A methionine on the face of a helix lay amid the site studied on MobC, a plasmid mobilization relaxosome protein from Bacteroidales.

Target sequence: MKANKRDRIVKVRLTNLEYEELTKASKSSKCMSDYFRQRVFRKGVGLIDPKEFIRSMDEICLEMKRIGNNINQLARYVNIHKEEVNQEVLNEVEKKMAEYVIMQDKLNVTWRKLMSIK

Starting minibinder sequence: MTLEELKEFFERRFEENPDDLSAFMRLASEVIRLARDFSPEEKKEIVILIVAKYQEYLRRRAQ

The two are predicted to dock like this:
Amino acid sequence: MKANKRDRIVKVRLTNLEYEELTKASKSSKCMSDYFRQRVFRKGVGLIDPKEFIRSMDEICLEMKRIGNNINQLARYVNIHKEEVNQEVLNEVEKKMAEYVIMQDKLNVTWRKLMSIK
Amino acid sequence: MTLEELKEFFERRFEENPDDLSAFMRLASEVIRLARDFSPEEKKEIVILIVAKYQEYLRRRAQ
Repeated sequence: MKANKRDRIVKVRLTNLEYEELTKASKSSKCMSDYFRQRVFRKGVGLIDPKEFIRSMDEICLEMKRIGNNINQLARYVNIHKEEVNQEVLNEVEKKMAEYVIMQDKLNVTWRKLMSIK
Repeated sequence: MTLEELKEFFERRFEENPDDLSAFMRLASEVIRLARDFSPEEKKEIVILIVAKYQEYLRRRAQ
């Protein structure tokens, strides 16, 4: 059996509060990445399916990127046209910003499931 | 709350945490909700301000 290579990288942006929580929780581990692997992949104790966790995080991050790109396009349009912008565009801005908040909440819930394993 | 008070509230809260996109989106959503009973013209002013500050956030992030 070949040795297991760690050659895949996942980048996650954290709020200051999330970073503080991770730092505190990982004190007894060699490093944050080691703590993360133990919590996500530990068998017989955690309720987290590692593959499902990774899939869920990737899906949420991808969707947030898509919504963010939509907001950027709308924002450029509103900034160019300002007072000439019709109400439908303004409503779409409101809608997309609310959708972004919904995805932020999903990300927070997913993150808290990981951090709540005792 | 008047239009000007809501604008000042938004701008103050933005400056308290200008580098956090999550905080920005929550603030923007809250301000839009607070403006629900404003006239169409006042709502337009609010959304234009929110977009202007979003562009400012993007400019600061690109530095």

The binder's second helix lay along that methionine, target Met97, and its third reached toward the target loop at Val85 and Asn86. Residues numbered up to 63 below belong to the binder, and higher ones to the target. Each candidate was made from and compared with the reference, the best design up to that point. All structures and outcomes were computed, and none was confirmed by experiment.

## Candidate 1

K44D/Y54E was predicted to bind far worse. Binder Lys44 had hydrogen-bonded to the target backbone at Glu83 and Val85, while Tyr54 had covered Ile71, Asn72 and Ala75. No reliable pose remained, plausibly because aspartate could not donate those bonds and glutamate replaced a packing ring with a charge.

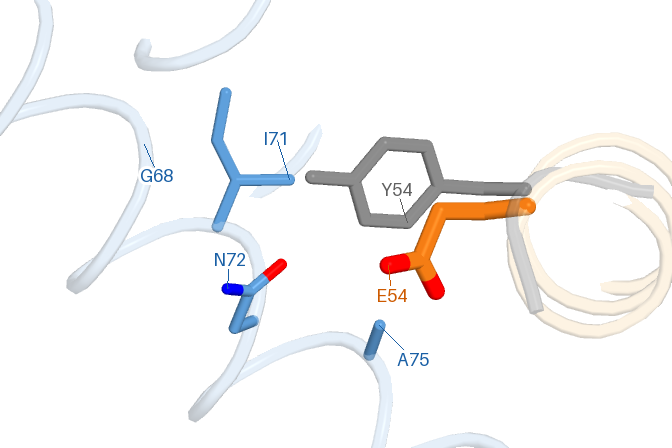
Y54E, overlaid on the earlier pose, near target Gly68, Ile71, Asn72 and Ala75, with the old side chain gray, the new one orange and target residues blue. In every panel, a dashed line is a polar contact in that particular model; the text follows the consensus of the predictions, so the two can differ.

## Candidate 2

S29D/R61M was strongly disfavored by the calculation. Ser29 had grazed target Met97, Ala98 and Val101, and Arg61 had made no lasting contact. The binder's placement became uncertain, perhaps because aspartate brought charge against a nonpolar patch.

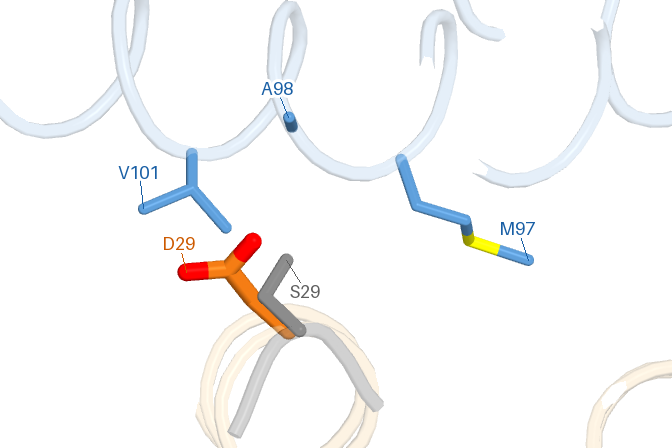
S29D beside target Met97, Ala98 and Val101.

## Candidate 3

R26L/V47Y brought a large predicted loss. Arg26 had rested on target Val101 and formed a salt bridge with Asp105, and Val47 had fitted against Leu90 and Val93. Leucine could not keep the bridge, and tyrosine may have been too bulky, but no dependable model emerged to show either effect.

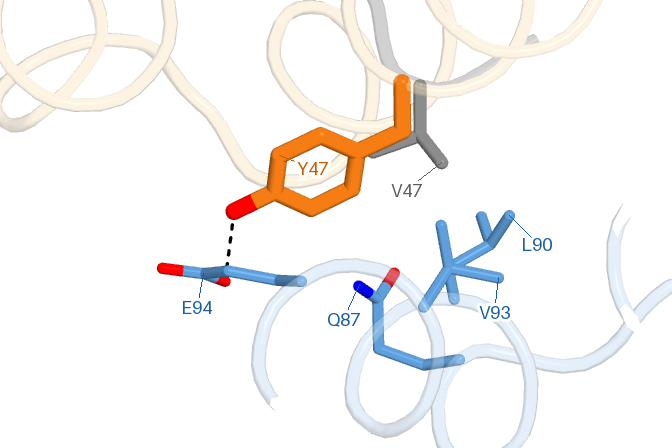
V47Y with target Gln87, Leu90, Val93 and Glu94.

## Candidate 4

R26M/I32K underperformed badly in silico, leaving no well-defined complex. Methionine again removed the polar partner of target Asp105. Lysine might have paired with Glu94, against which Ile32 had packed, but any such attraction did not rescue the candidate.

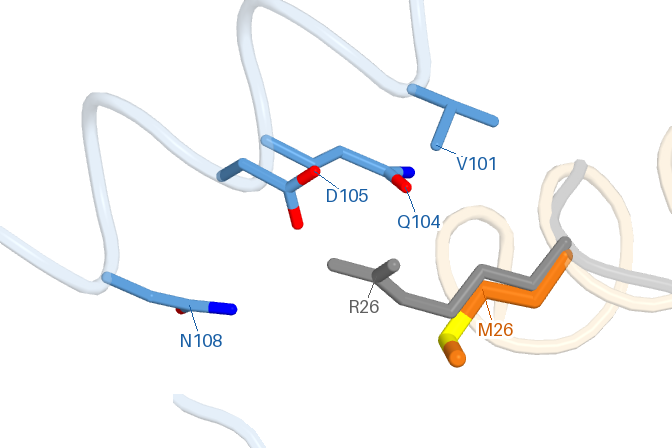
R26M, overlaid on the earlier pose, near target Val101, Gln104, Asp105 and Asn108.

## Candidate 5

S22D/P40F was predicted to bind far better and became the reference. Asp22 kept serine's hydrogen bond to target Gln104 and also packed against it. Where Pro40 had only brushed Gln87, Phe40 lay against Asn86, Gln87 and Leu90. Elsewhere, Lys44 moved its backbone bonding to Lys82, and Ala28 met Met97 as Met25 left it. The ring's broader coverage offered a likely explanation, although neither swap was tested alone.

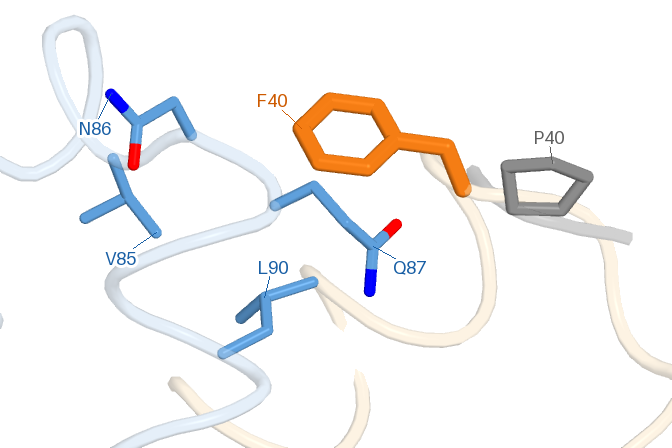
P40F against target Val85, Asn86, Gln87 and Leu90.

## Candidate 6

M25A/V51Y produced a large predicted loss, with no trustworthy pose. Met25 had spanned target Ile71 and Tyr100, and Val51 had sat against Ala75 and Val78. Alanine probably left a gap, while tyrosine may have crowded the target helix.

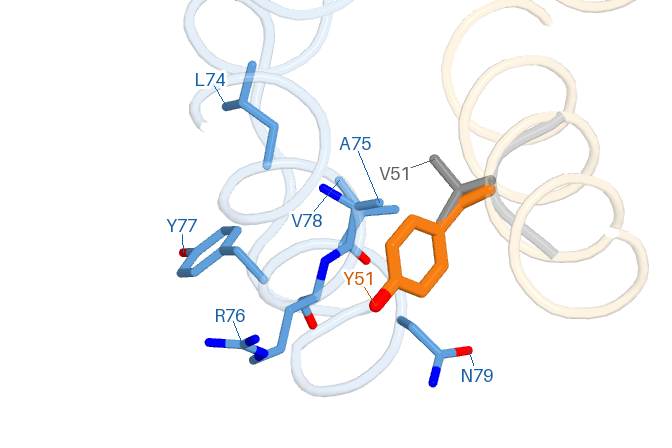
V51Y, overlaid on the earlier pose, along target Leu74 through Asn79.

## Candidate 7

The calculation strongly disfavored V47W/I48F. Val47 had contacted target Leu90 and Val93, and Ile48 had leaned on Lys82. The complex could no longer be modelled with confidence, suggesting too little room for these rings together.

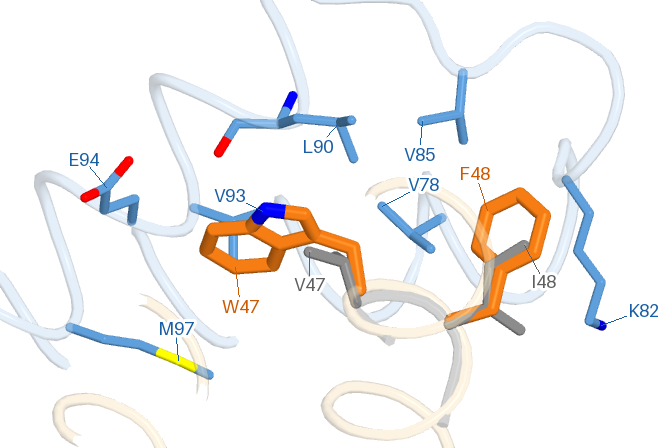
V47W/I48F, overlaid on the earlier pose, near target Val78, Lys82, Leu90, Val93 and Met97.

## Candidate 8

R26Q/S29G was predicted to bind much worse, and its pose was unresolved. Glutamine gave up the salt bridge from Arg26 to target Asp105. Glycine removed serine's light contact with Ala98 and Val101 and may also have loosened the binder's helix.

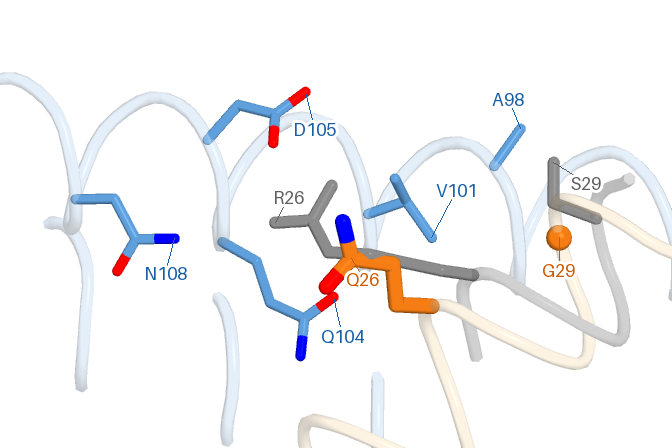
R26Q/S29G facing target Ala98, Val101, Gln104, Asp105 and Asn108.

## Candidate 9

D22S/K44E fell far below the reference in silico. Ser22 had been compatible with docking in the starting design, so the absence of a credible pose pointed more toward Glu44. Its carboxylate could not replace lysine's hydrogen bond to the target backbone at Lys82, and nearby Glu83 may have repelled it.

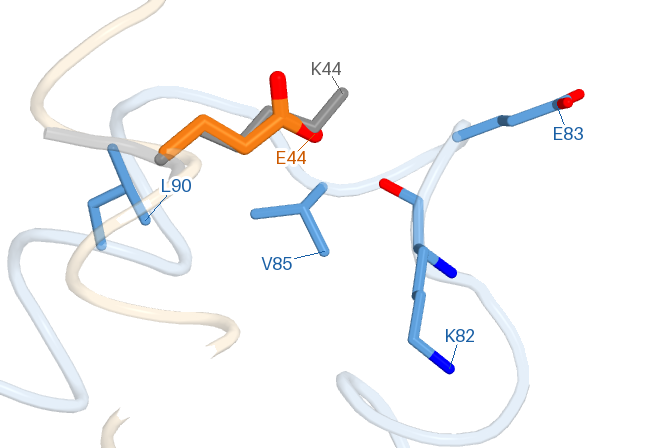
K44E, overlaid on the earlier pose, near target Lys82, Glu83, Val85 and Leu90.

## Candidate 10

L21M/F24M gave a predicted loss. Met21 stayed on target Tyr100, as leucine had, while Met24 lost phenylalanine's marginal contact with Met97. Met25 gained contact with Met97 and Gln55 with Ala75, so the interface did not readily explain the decline. Removing the ring may have weakened the binder's own packing.

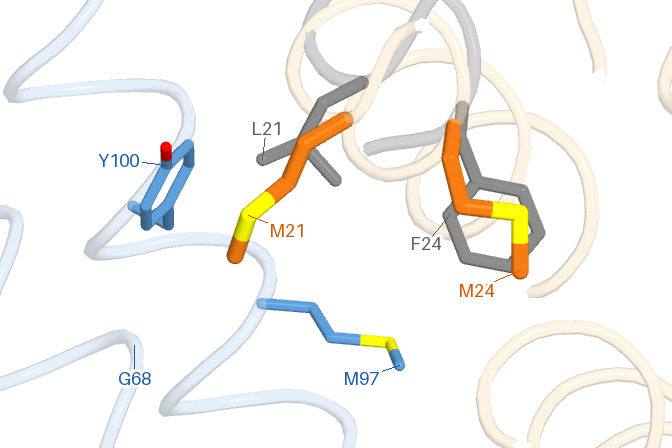
L21M/F24M with target Gly68, Met97 and Tyr100.

## Candidate 11

I32R/K44W was heavily disfavored by the calculation and yielded no convincing arrangement. Arginine replaced the branched side chain that had rested on target Glu94. Tryptophan put a rigid ring where slender Lys44 had lain along Val85 and reached the Lys82 backbone, probably a poor fit for the loop.

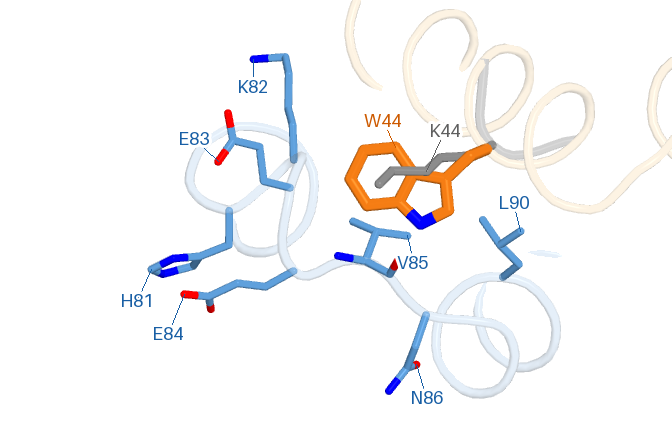
K44W, overlaid on the earlier pose, near target His81 through Asn86 and Leu90.

## Candidate 12

D22E/V51T outperformed the reference in silico and replaced it. The longer Glu22 still packed on target Gln104 but hydrogen-bonded to Asn108 instead. Threonine, close to valine in shape, preserved the contacts with Ala75 and Val78 and added a hydrogen bond to Asn79. Ile48 also reached Val78, and Gln55 took over from Tyr54 at Ala75. Either swap could have supplied the gain.

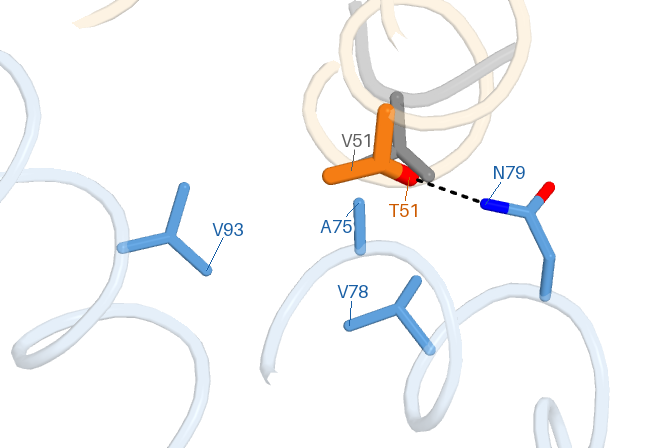
V51T beside target Ala75, Val78, Asn79 and Val93.

## Candidate 13

I32R/K44M was predicted to bind far worse, with no settled pose. Methionine resembled lysine in shape but lacked the amino group that had bonded to the target backbone at Lys82. That loss was a plausible cause, though Arg32 had again displaced the isoleucine facing Glu94.

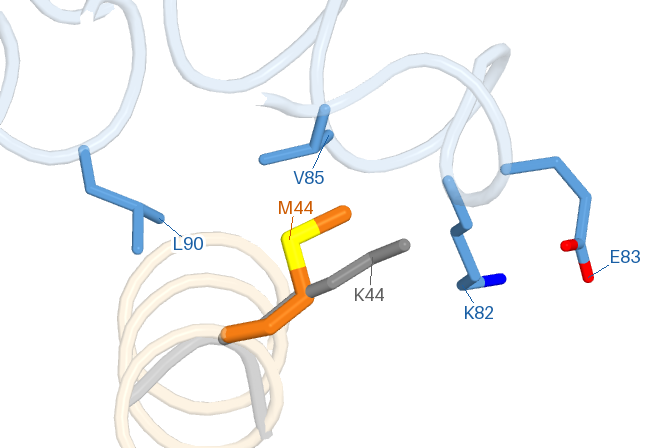
K44M, overlaid on the earlier pose, near target Lys82, Glu83, Val85 and Leu90.

## Candidate 14

E22D/A28L underperformed in silico. Asp22 bonded to target Gln104 again and gave up Asn108, while Leu28 touched Met97 as alanine had. Ile32 gained Met97 and Val47 gained Val78, but Leu21 left Tyr100 and Met25 left Ile71. The larger leucine may have nudged the binder's second helix out of position.

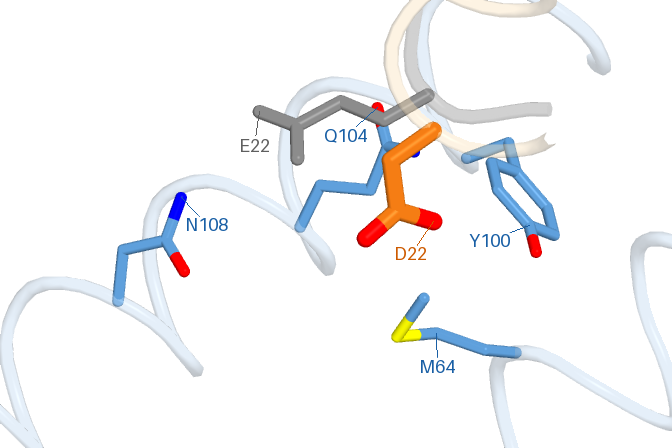
E22D with target Met64, Tyr100, Gln104 and Asn108.

## Candidate 15

R26N/Y54V led to a large predicted loss. Asn26 bonded to target Gln104, abandoning arginine's contacts with Val101 and Asp105. Val54 touched only Ala75, whereas tyrosine had packed on Ile71 and Asn72 and bonded to the Gly68 backbone. Leu21, Met25 and Ile50 also lost nonpolar contacts, although Ile32 gained Met97. Both replacements appeared too short to reach the former partners.

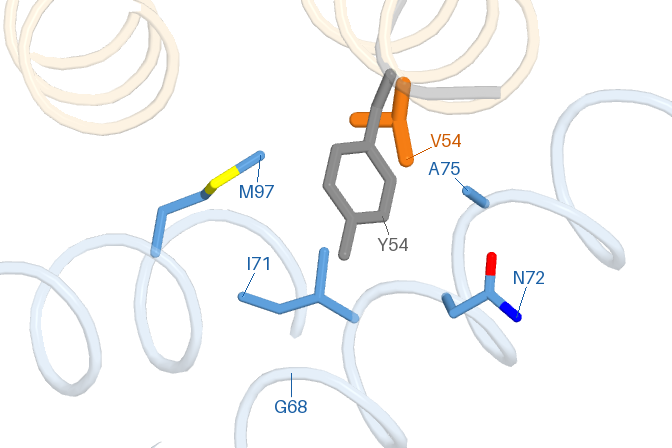
Y54V near target Gly68, Ile71, Asn72, Ala75 and Met97.

## Candidate 16

R26H/Q55M was predicted to bind about as well as the reference and was not carried forward. His26 retained target Val101 and exchanged the salt bridge to Asp105 for a hydrogen bond. Met55 kept glutamine's contacts with Ala75 and Arg76 and added Asn79, while Tyr54 regained Ala75. A full salt bridge thus seemed dispensable, unless the methionine offset its loss.

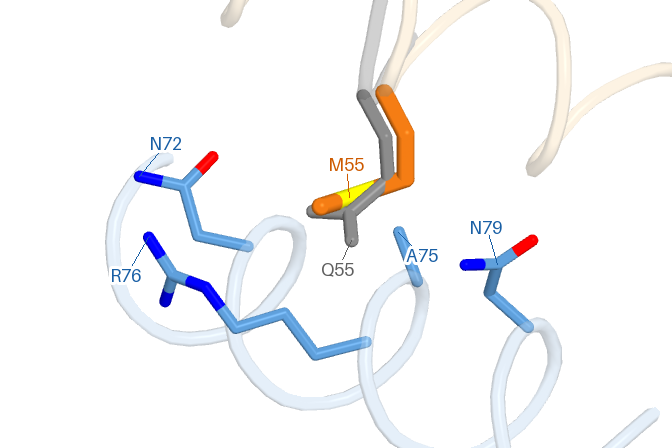
Q55M against target Asn72, Ala75, Arg76 and Asn79.

## The final design and the target's preferences

Candidate 12 was the best overall. It carried S22E/P40F/V51T, had a confidently modelled interface and was predicted to bind far better than the starting design.

Final sequence: MTLEELKEFFERRFEENPDDLEAFMRLASEVIRLARDFSFEEKKEIVILITAKYQEYLRRRAQ

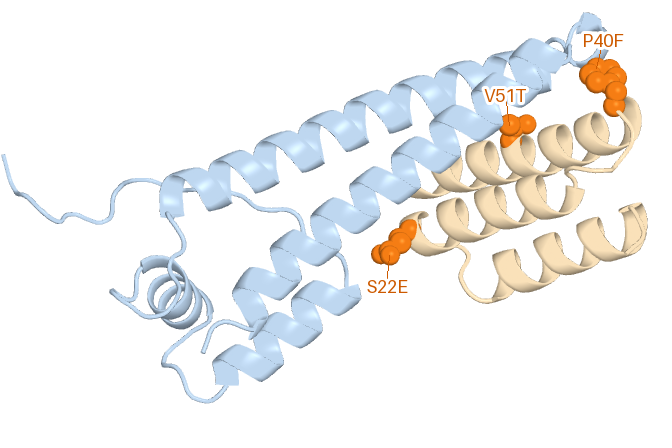
The final complex, with the target pale blue, the binder pale orange and side chains that differ from the start as orange spheres.

Because swaps came in pairs, each positional preference remained an inference. The predictions favored a nonpolar center, with binder Leu21, Met25, Ala28, Val47 and Ile50 covering target Ile71, Leu90, Val93, Met97 and Tyr100. They also favored an aromatic residue at each end of the third helix's contact face: Phe40 by Asn86, Gln87 and Leu90, and Tyr54 by Gly68, Ile71 and Asn72.

Around that center, the calculation preferred polar side chains able to reach a partner: Glu22 to Asn108, arginine or histidine at 26 to Asp105, Lys44 to the Lys82 backbone, and compact Thr51 to Asn79. It disfavored candidates with rings at 47, 48 or 51, a positive charge at 32, aspartate or glycine at 29, shorter side chains at 25 or 54, or any tested replacement of Lys44.